Substitutions in a minibinder against a winged helix-turn-helix protein

The target is a winged helix-turn-helix domain-containing protein from Eubacteriales.

Target sequence, possibly a single domain of the protein: MSQCEKIIRYMKDFGSITTMQAFDDLDITRLSARIYDLKALGYKIKTETVKRRNRYGEKKVYFKYSLEETA

Starting minibinder of 90 residues: MKLSEKEIKEIAKKLVEILREIVYYSENDPEKVKEKIKEAIVLEDILEKQESFVTSSKGLLLLDLVDNAKTGMFDNLKLMVEAYKEYLNQ

In silico complex, binder last:
């Protein structure tokens, strides 16, 4: 199963995929390059930037990707 | 070759500044963008060899930002580069 196929399955199964989830769960280190490939294949993918602080006030930032709904 | 934490951070900071230049030139200077992407790749190659950095959240995201520049997804880069700079420096 290709990296792009794994990412599609992940987004379908769990709603979205983040930079760290791709690494931790799929062993994918270049998620944005695979997202570019998926867009070139015709997938509609929403990109969000997540900026939050943990309980200790430390900033966390990452990309979050999801399939856009088609009606 | 293994670099110190301080050396890795300085290279990452330089790469962030190159990415900010790419954002700046992305709307109207494609030749400058190409030039800056080549400069970014030199620093990326150095950082990719630093296993502790490239398996960290800071490292993974920085390499993703370089990929956004390489593939022309400049809007993503615009949205994240300033927040990443703050994240790197904390």
């Amino acid at each position: 199963m290709s990296q792009c196929e794994k990412i599609i399955r992940y987004m379908k199964d769990f709603g979205s995929i983040t930079t760290m989830q791709a690494f931790d769960d799929l062993d994918i280190t270049r998620l944005s390059a695979r997202i570019y490939d998926l867009k070139a294949l015709g997938y509609k993918i929403k990109t969000e930037t997540v900026k939050r602080r943990n309980r200790y006030g430390e900033k966390k930032v990452y990309f979050k990707y999801s399939l856009e709904e088609t009606a | 070759m293994k670099l110190s934490e301080k050396e890795i951070k300085e290279i990452a900071k330089k790469l962030v500044e190159i990415l900010r230049e790419i954002v700046y030139y992305s709307e109207n200077d494609p030749e400058k963008v190409k030039e800056k992407i080549k400069e970014a790749i030199v620093l990326e190659d150095i950082l990719e060899k630093q296993e502790s950095f490239v398996t960290s959240s800071k490292g993974l995201l920085l390499l993703d930002l370089v990929d956004n520049a390489k593939t022309g997804m400049f809007d993503n880069l615009k949205l994240m580069v300033e927040a990443y700079k703050e994240y790197l420096n904390q």

All structures and binding effects described here are computed, and none is measured.

Trial 1 makes the substitution D64→N in the starting design, which is the first reference. In binder helix 4, D64 rests on target S32 and hydrogen-bonds to it and to the target backbone at L31 and S32. Is D64→N predicted to hurt the interaction?

Prediction: No, it should help, and this variant becomes the reference. N64 keeps those contacts and adds a hydrogen bond to the backbone of target T29, while binder N68 loses its hydrogen bond to target S32 and binder M73 stops touching that serine. Unlike a carboxylate, an amide can both donate and accept hydrogen bonds, which probably suits this stretch of backbone.

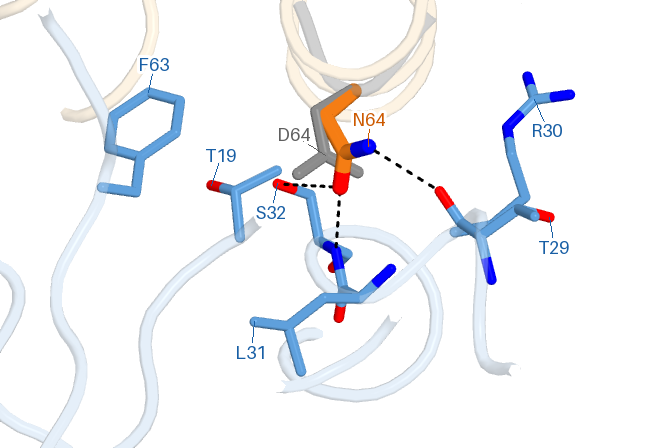
D64→N beside target T29, L31 and S32, with the old side chain gray, the new one orange and target residues blue. Dashes in these pictures mark polar contacts in a single prediction; the text follows the consensus of the predictions, so the two can differ.

Trial 2 is N68→D + T71→N, both in binder helix 4. N68 only grazes target S32 and F63, while T71 lies against target Y36. Is the pair tolerated without loss of predicted affinity?

Prediction: Yes, and computed affinity even improves, so both join the reference. The new side chains touch what the old ones did, and binder N64 and D67 now press against target R30. That closer fit may explain the gain, but neither substitution can be credited alone.

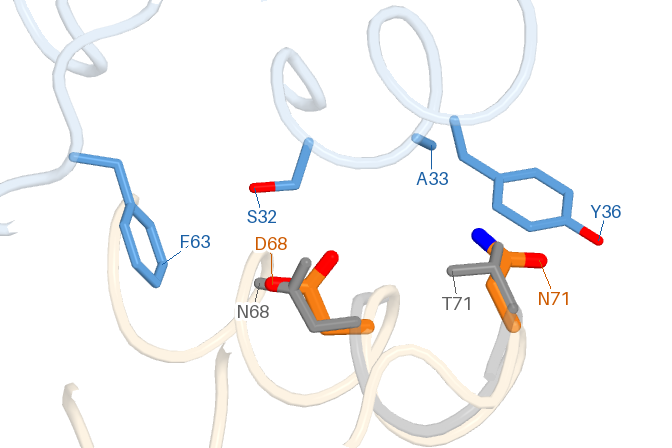
N68→D + T71→N with target S32, A33, Y36 and F63.

Trial 3 is N64→T. Binder N64 hydrogen-bonds to the target backbone at T29, L31 and S32 and to the S32 side chain, and leans on target R30. Compared with the reference, does the threonine version have better predicted binding?

Prediction: No, modelled binding declines sharply, and N64 stays. The variant cannot be placed reliably on the target, so its contacts are unknown. Threonine is polar but shorter and branched near the backbone, and probably cannot reach the amide's partners.

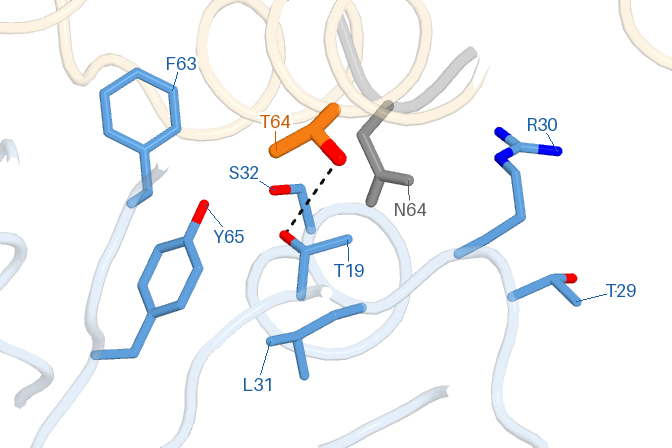
N64→T with target T29, R30, L31 and S32.

Trial 4 is L60→I in binder helix 4, where the leucine sits against target M20, F23 and T29. What is the verdict on L60→I?

Prediction: Beneficial, and I60 enters the reference. It keeps target M20 and F23 but lets go of T29, and binder S57 gains contact with target M20. Isoleucine is similarly hydrophobic, so its different branching may simply fit this patch better.

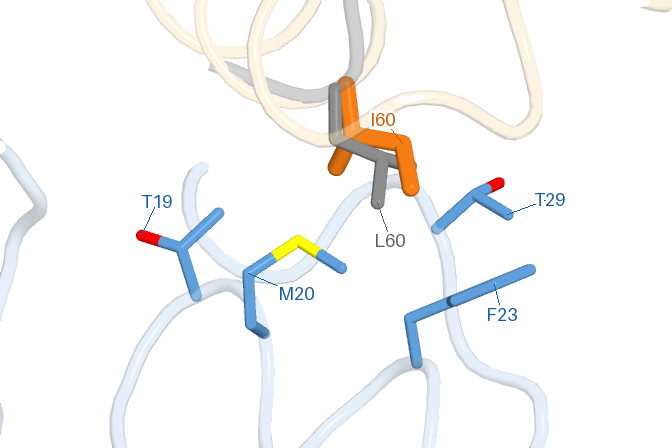
L60→I with target T19, M20, F23 and T29.

Trial 5 is M80→N in binder helix 5. The methionine lies across the target's strand residues T49, V61, Y62 and F63. Is M80→N expected to weaken the interaction?

Prediction: Yes, it is predicted to hurt badly, and the reference stands. N80 hydrogen-bonds to target T49 and still touches F63, but leaves V61 and Y62. Binder N76 shifts from target F63 to a hydrogen bond with target T47, and binder L61 picks up target T19. The new polar contacts apparently cannot replace a long nonpolar side chain covering the strands.

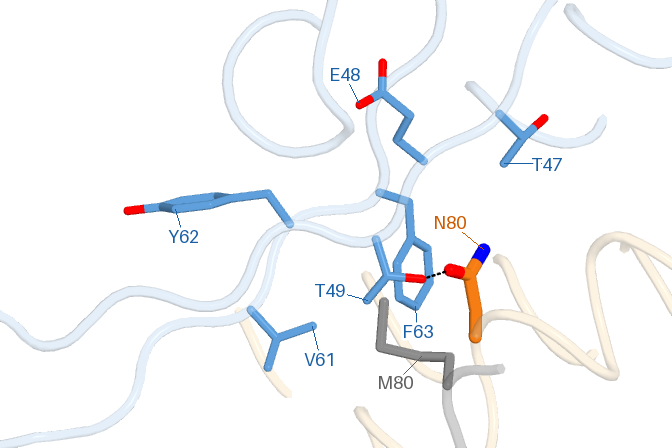
M80→N with target T47, T49, V61, Y62 and F63.

Trial 6 is L15→A + M80→N. L15, in binder helix 1, has no lasting contact with the target, whereas binder M80 covers target T49, V61, Y62 and F63. Can both be made without losing predicted affinity?

Prediction: No, computed affinity drops, and neither is kept. A15 makes no steady contact either, and the interface rearranges as with M80→N alone, so lost methionine packing is the likely cost. The contacts do not explain why the drop is milder here.

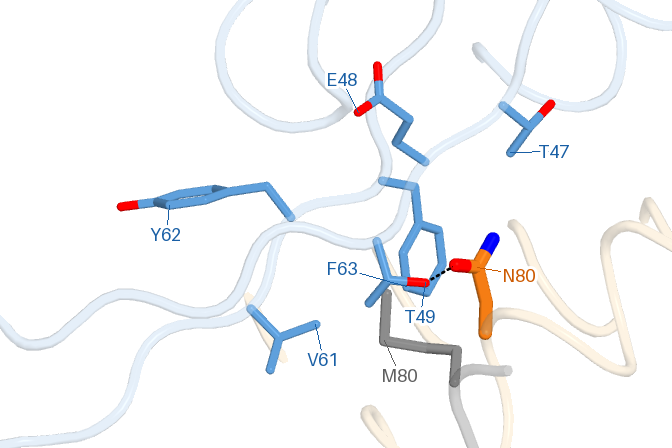
M80→N in trial 6, with target T49, V61, Y62 and F63.

Trial 7 is N76→D + M80→N, both in binder helix 5. N76 touches target F63, part of the strand surface under binder M80. Is this version predicted to bind better than the reference?

Prediction: No, it is modelled to bind far less well and is set aside. D76 forms a salt bridge with target K39 and a hydrogen bond with target T47, but N80 again reaches only target T49 and F63, and binder L61 loses target V61. Even an added charge pair seems unable to repay the missing hydrophobic contact.

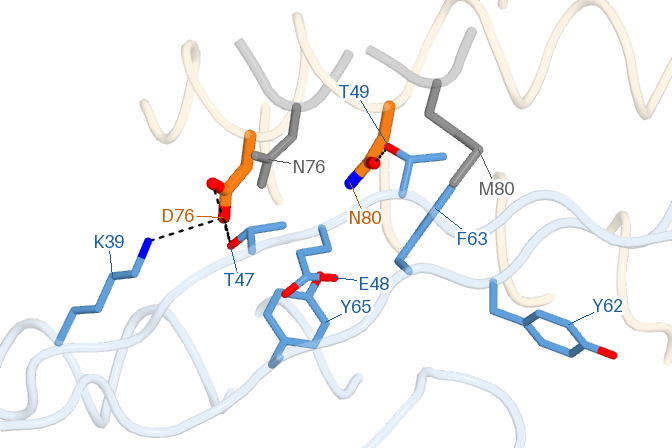
N76→D + M80→N with target K39, T47, T49 and F63.

Trial 8 is E86→R in binder helix 5, where the glutamate forms a salt bridge with target K59. What is the verdict on E86→R?

Prediction: Strongly detrimental, so E86 remains. No trustworthy arrangement of the complex emerges. Reversing the charge probably turns attraction to target K59 into repulsion.

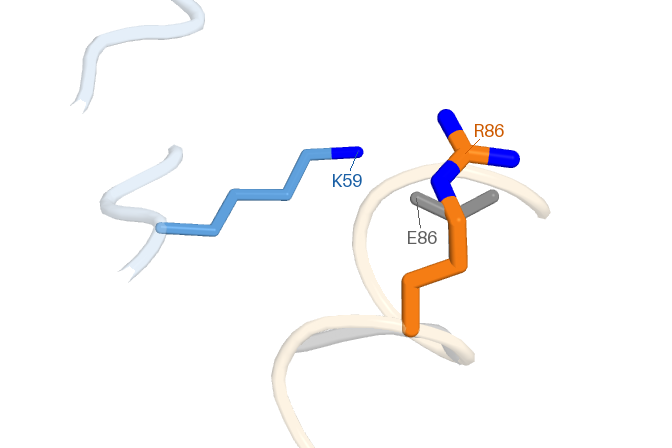
E86→R near target K59, with the variant laid onto the reference's pose.

Trial 9 is Y84→F in binder helix 5. The tyrosine makes only glancing contact with target V61. Is removing its hydroxyl predicted to hurt the interaction?

Prediction: Yes, it likely does, and Y84 is retained. F84 brushes target V61 just as lightly, so the contacts leave the loss unexplained.

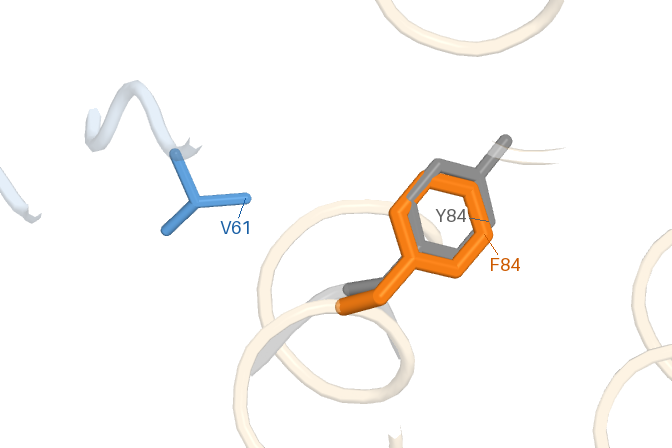
Y84→F beside target V61.

Trial 10 is I41→E in binder helix 2, at a position with no steady contact with the target. Is I41→E tolerated without loss of predicted affinity?

Prediction: Yes, with computed affinity about unchanged, though the reference keeps I41. The glutamate does not engage the target either, which is probably why the added charge matters little.

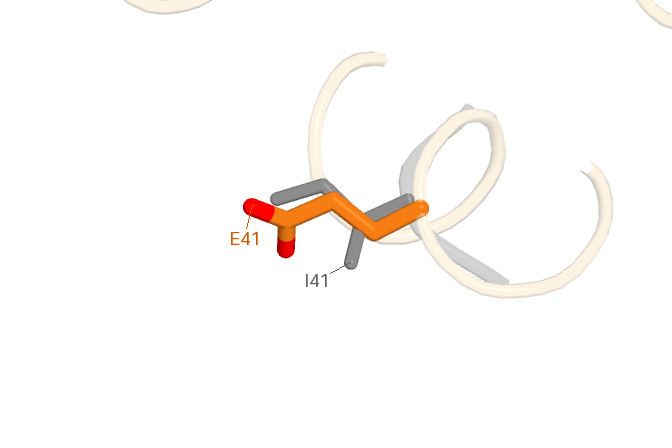
I41→E, with no target residue close enough to be drawn.

Trial 11 is D68→F in binder helix 4, where the aspartate just skims target S32 and F63. Does the phenylalanine version improve on the reference's predicted binding?

Prediction: No, modelled binding falls steeply, and D68 stays. F68 settles against target S32 and Y65, but binder M80 loses target V61 and Y62, and binder N76 loses target F63. The bulky ring may gain its own contacts at the price of nudging binder helix 5 off the strands.

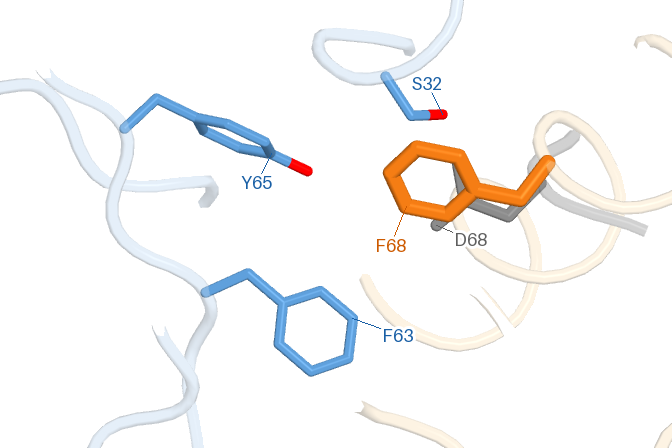
D68→F with target S32, F63 and Y65.

Trial 12 is Y87→F in binder helix 5. The tyrosine lies along target K59, K60 and V61. What is the verdict on Y87→F?

Prediction: Neutral, and the reference keeps Y87. F87 touches the same target residues, suggesting that the ring does the work and the hydroxyl adds little.

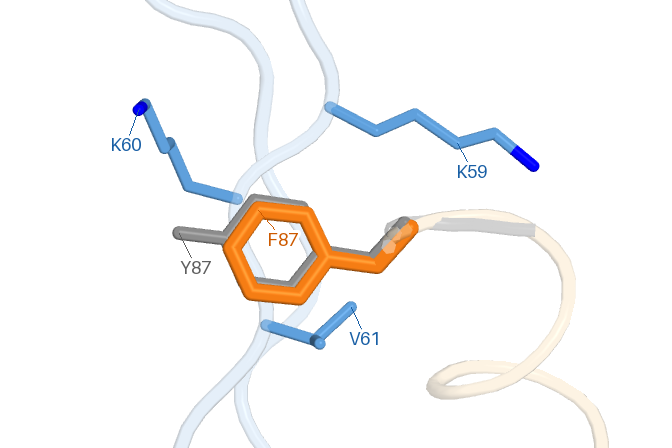
Y87→F with target K59, K60 and V61.

Trial 13 is N64→L, replacing the binder amide that hydrogen-bonds to target T29, L31 and S32. Is N64→L expected to harm the interaction?

Prediction: Yes, the predicted harm is severe, and N64 is kept. The computation finds no dependable binding position. Leucine is close to asparagine in shape, but its side chain cannot hydrogen-bond. Together with the aspartate and threonine results, this suggests that the site needs both the amide's reach and its bonding pattern.

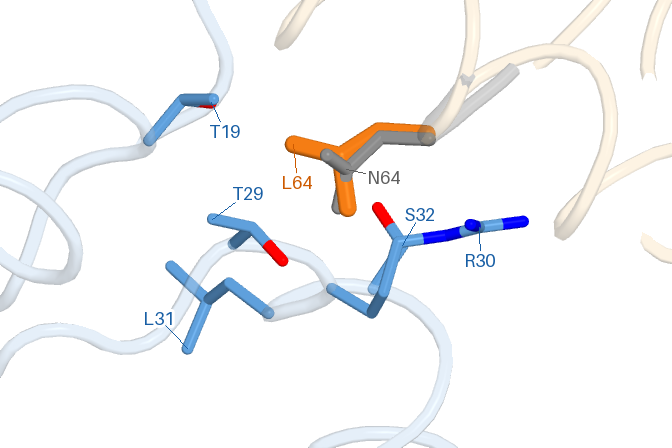
N64→L laid onto the reference's pose, with target T29, R30, L31 and S32.

Trial 14 is S52→E + M80→N. S52, in binder helix 3, has no consistent target partner, while binder M80 spans target T49, V61, Y62 and F63. Does predicted affinity survive the pair?

Prediction: No, much of the computed affinity is lost, and the reference is unchanged. E52 finds no steady partner, and N80 again gives up target V61 and Y62 while hydrogen-bonding to target T49. The result resembles M80→N alone, making that substitution the likely cause.

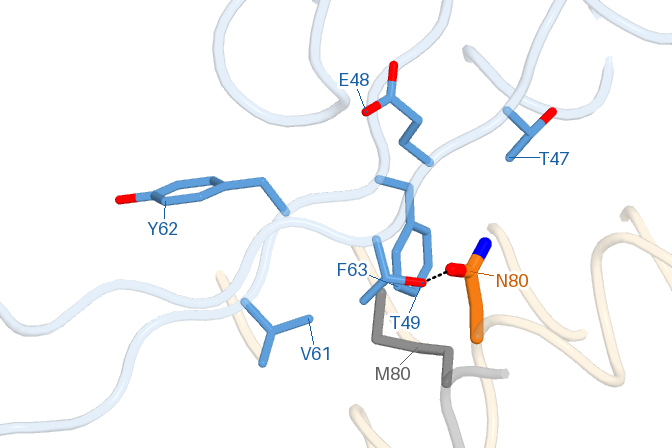
M80→N in trial 14, with target T49, V61, Y62 and F63.

Trial 15 is L61→Q in binder helix 4. The leucine nestles against target V61, Y62 and F63. Next to the reference, is the glutamine version predicted to bind better?

Prediction: No, expected binding is far poorer, and L61 stays. The modelled complex is too uncertain for contacts to be read. A polar amide is probably ill suited to this hydrophobic surface, which binder M80 also covers.

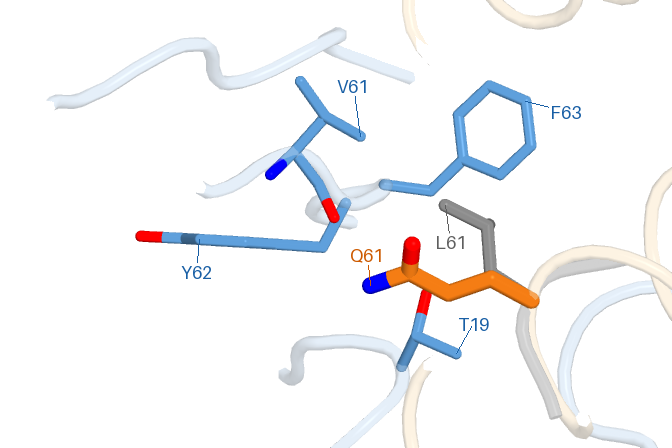
L61→Q laid onto the reference's pose, with target T19, V61, Y62 and F63.

Trial 16 is E51→G + M80→N. E51, in binder helix 3, makes no sustained target contact, and binder M80 rests on target T49, V61, Y62 and F63. What is the verdict on this pair?

Prediction: Detrimental, and neither is carried forward. G51 has no steady target contact, and N80 keeps only target T49 and F63. Binder L61 also loses target V61, and binder A83 loses target K51. Reduced packing on the strands is again the likely cost, though the contacts do not show why it is smaller than with M80→N alone.

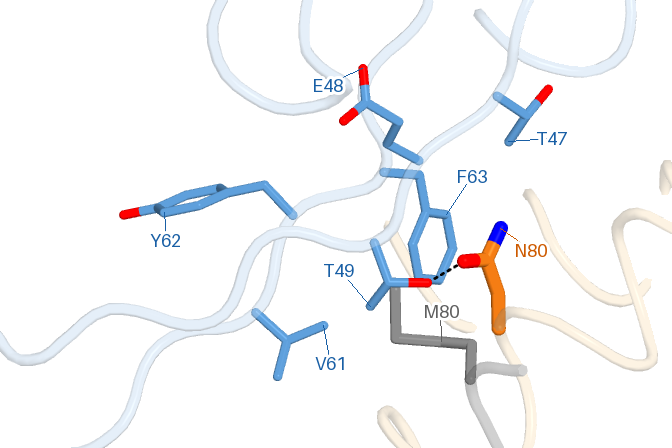
M80→N in trial 16, with target T49, V61, Y62 and F63.

The best design overall carries L60→I + D64→N + N68→D + T71→N, all in binder helix 4. It is predicted to bind far better than the starting design, and its interface is modelled with confidence.

Final sequence: MKLSEKEIKEIAKKLVEILREIVYYSENDPEKVKEKIKEAIVLEDILEKQESFVTSSKGILLLNLVDDAKNGMFDNLKLMVEAYKEYLNQ

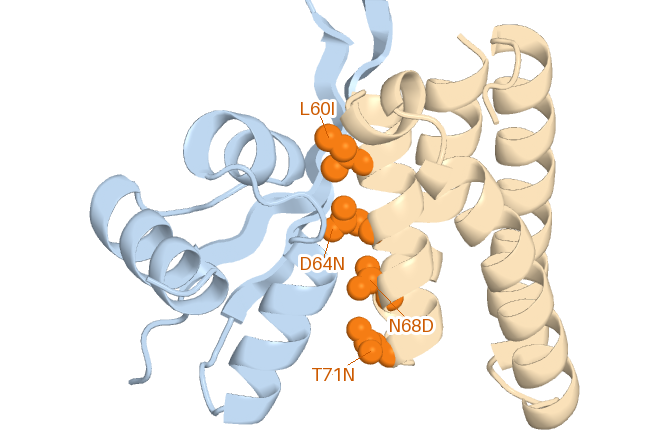
The whole final complex, with the target pale blue, the binder pale orange and the side chains that differ from the start as orange spheres.

What does this target want from a binder? The predictions favor an interface carried mainly by binder helices 4 and 5. Binder position 64 does best with asparagine, which hydrogen-bonds to the target backbone at T29, L31 and S32. Hydrophobic side chains are favored nearby: binder I60 on target M20 and F23, and binder L61 and M80 on target V61, Y62 and F63. Acidic side chains meet the target's positive charges, with binder E86 at target K59 and binder E44, E48 and D67, which no trial varies, at target R30. Binder D68 and N71 are favored as a pair, position 87 accepts tyrosine or phenylalanine, and position 84 prefers tyrosine.

On the binder, the predictions argue against threonine or leucine at 64, polar amides at 61 or 80, a bulky ring at 68 and a positive charge at 86. They also disfavor new hydrogen bonds or salt bridges that come at the expense of hydrophobic cover on the target's strands.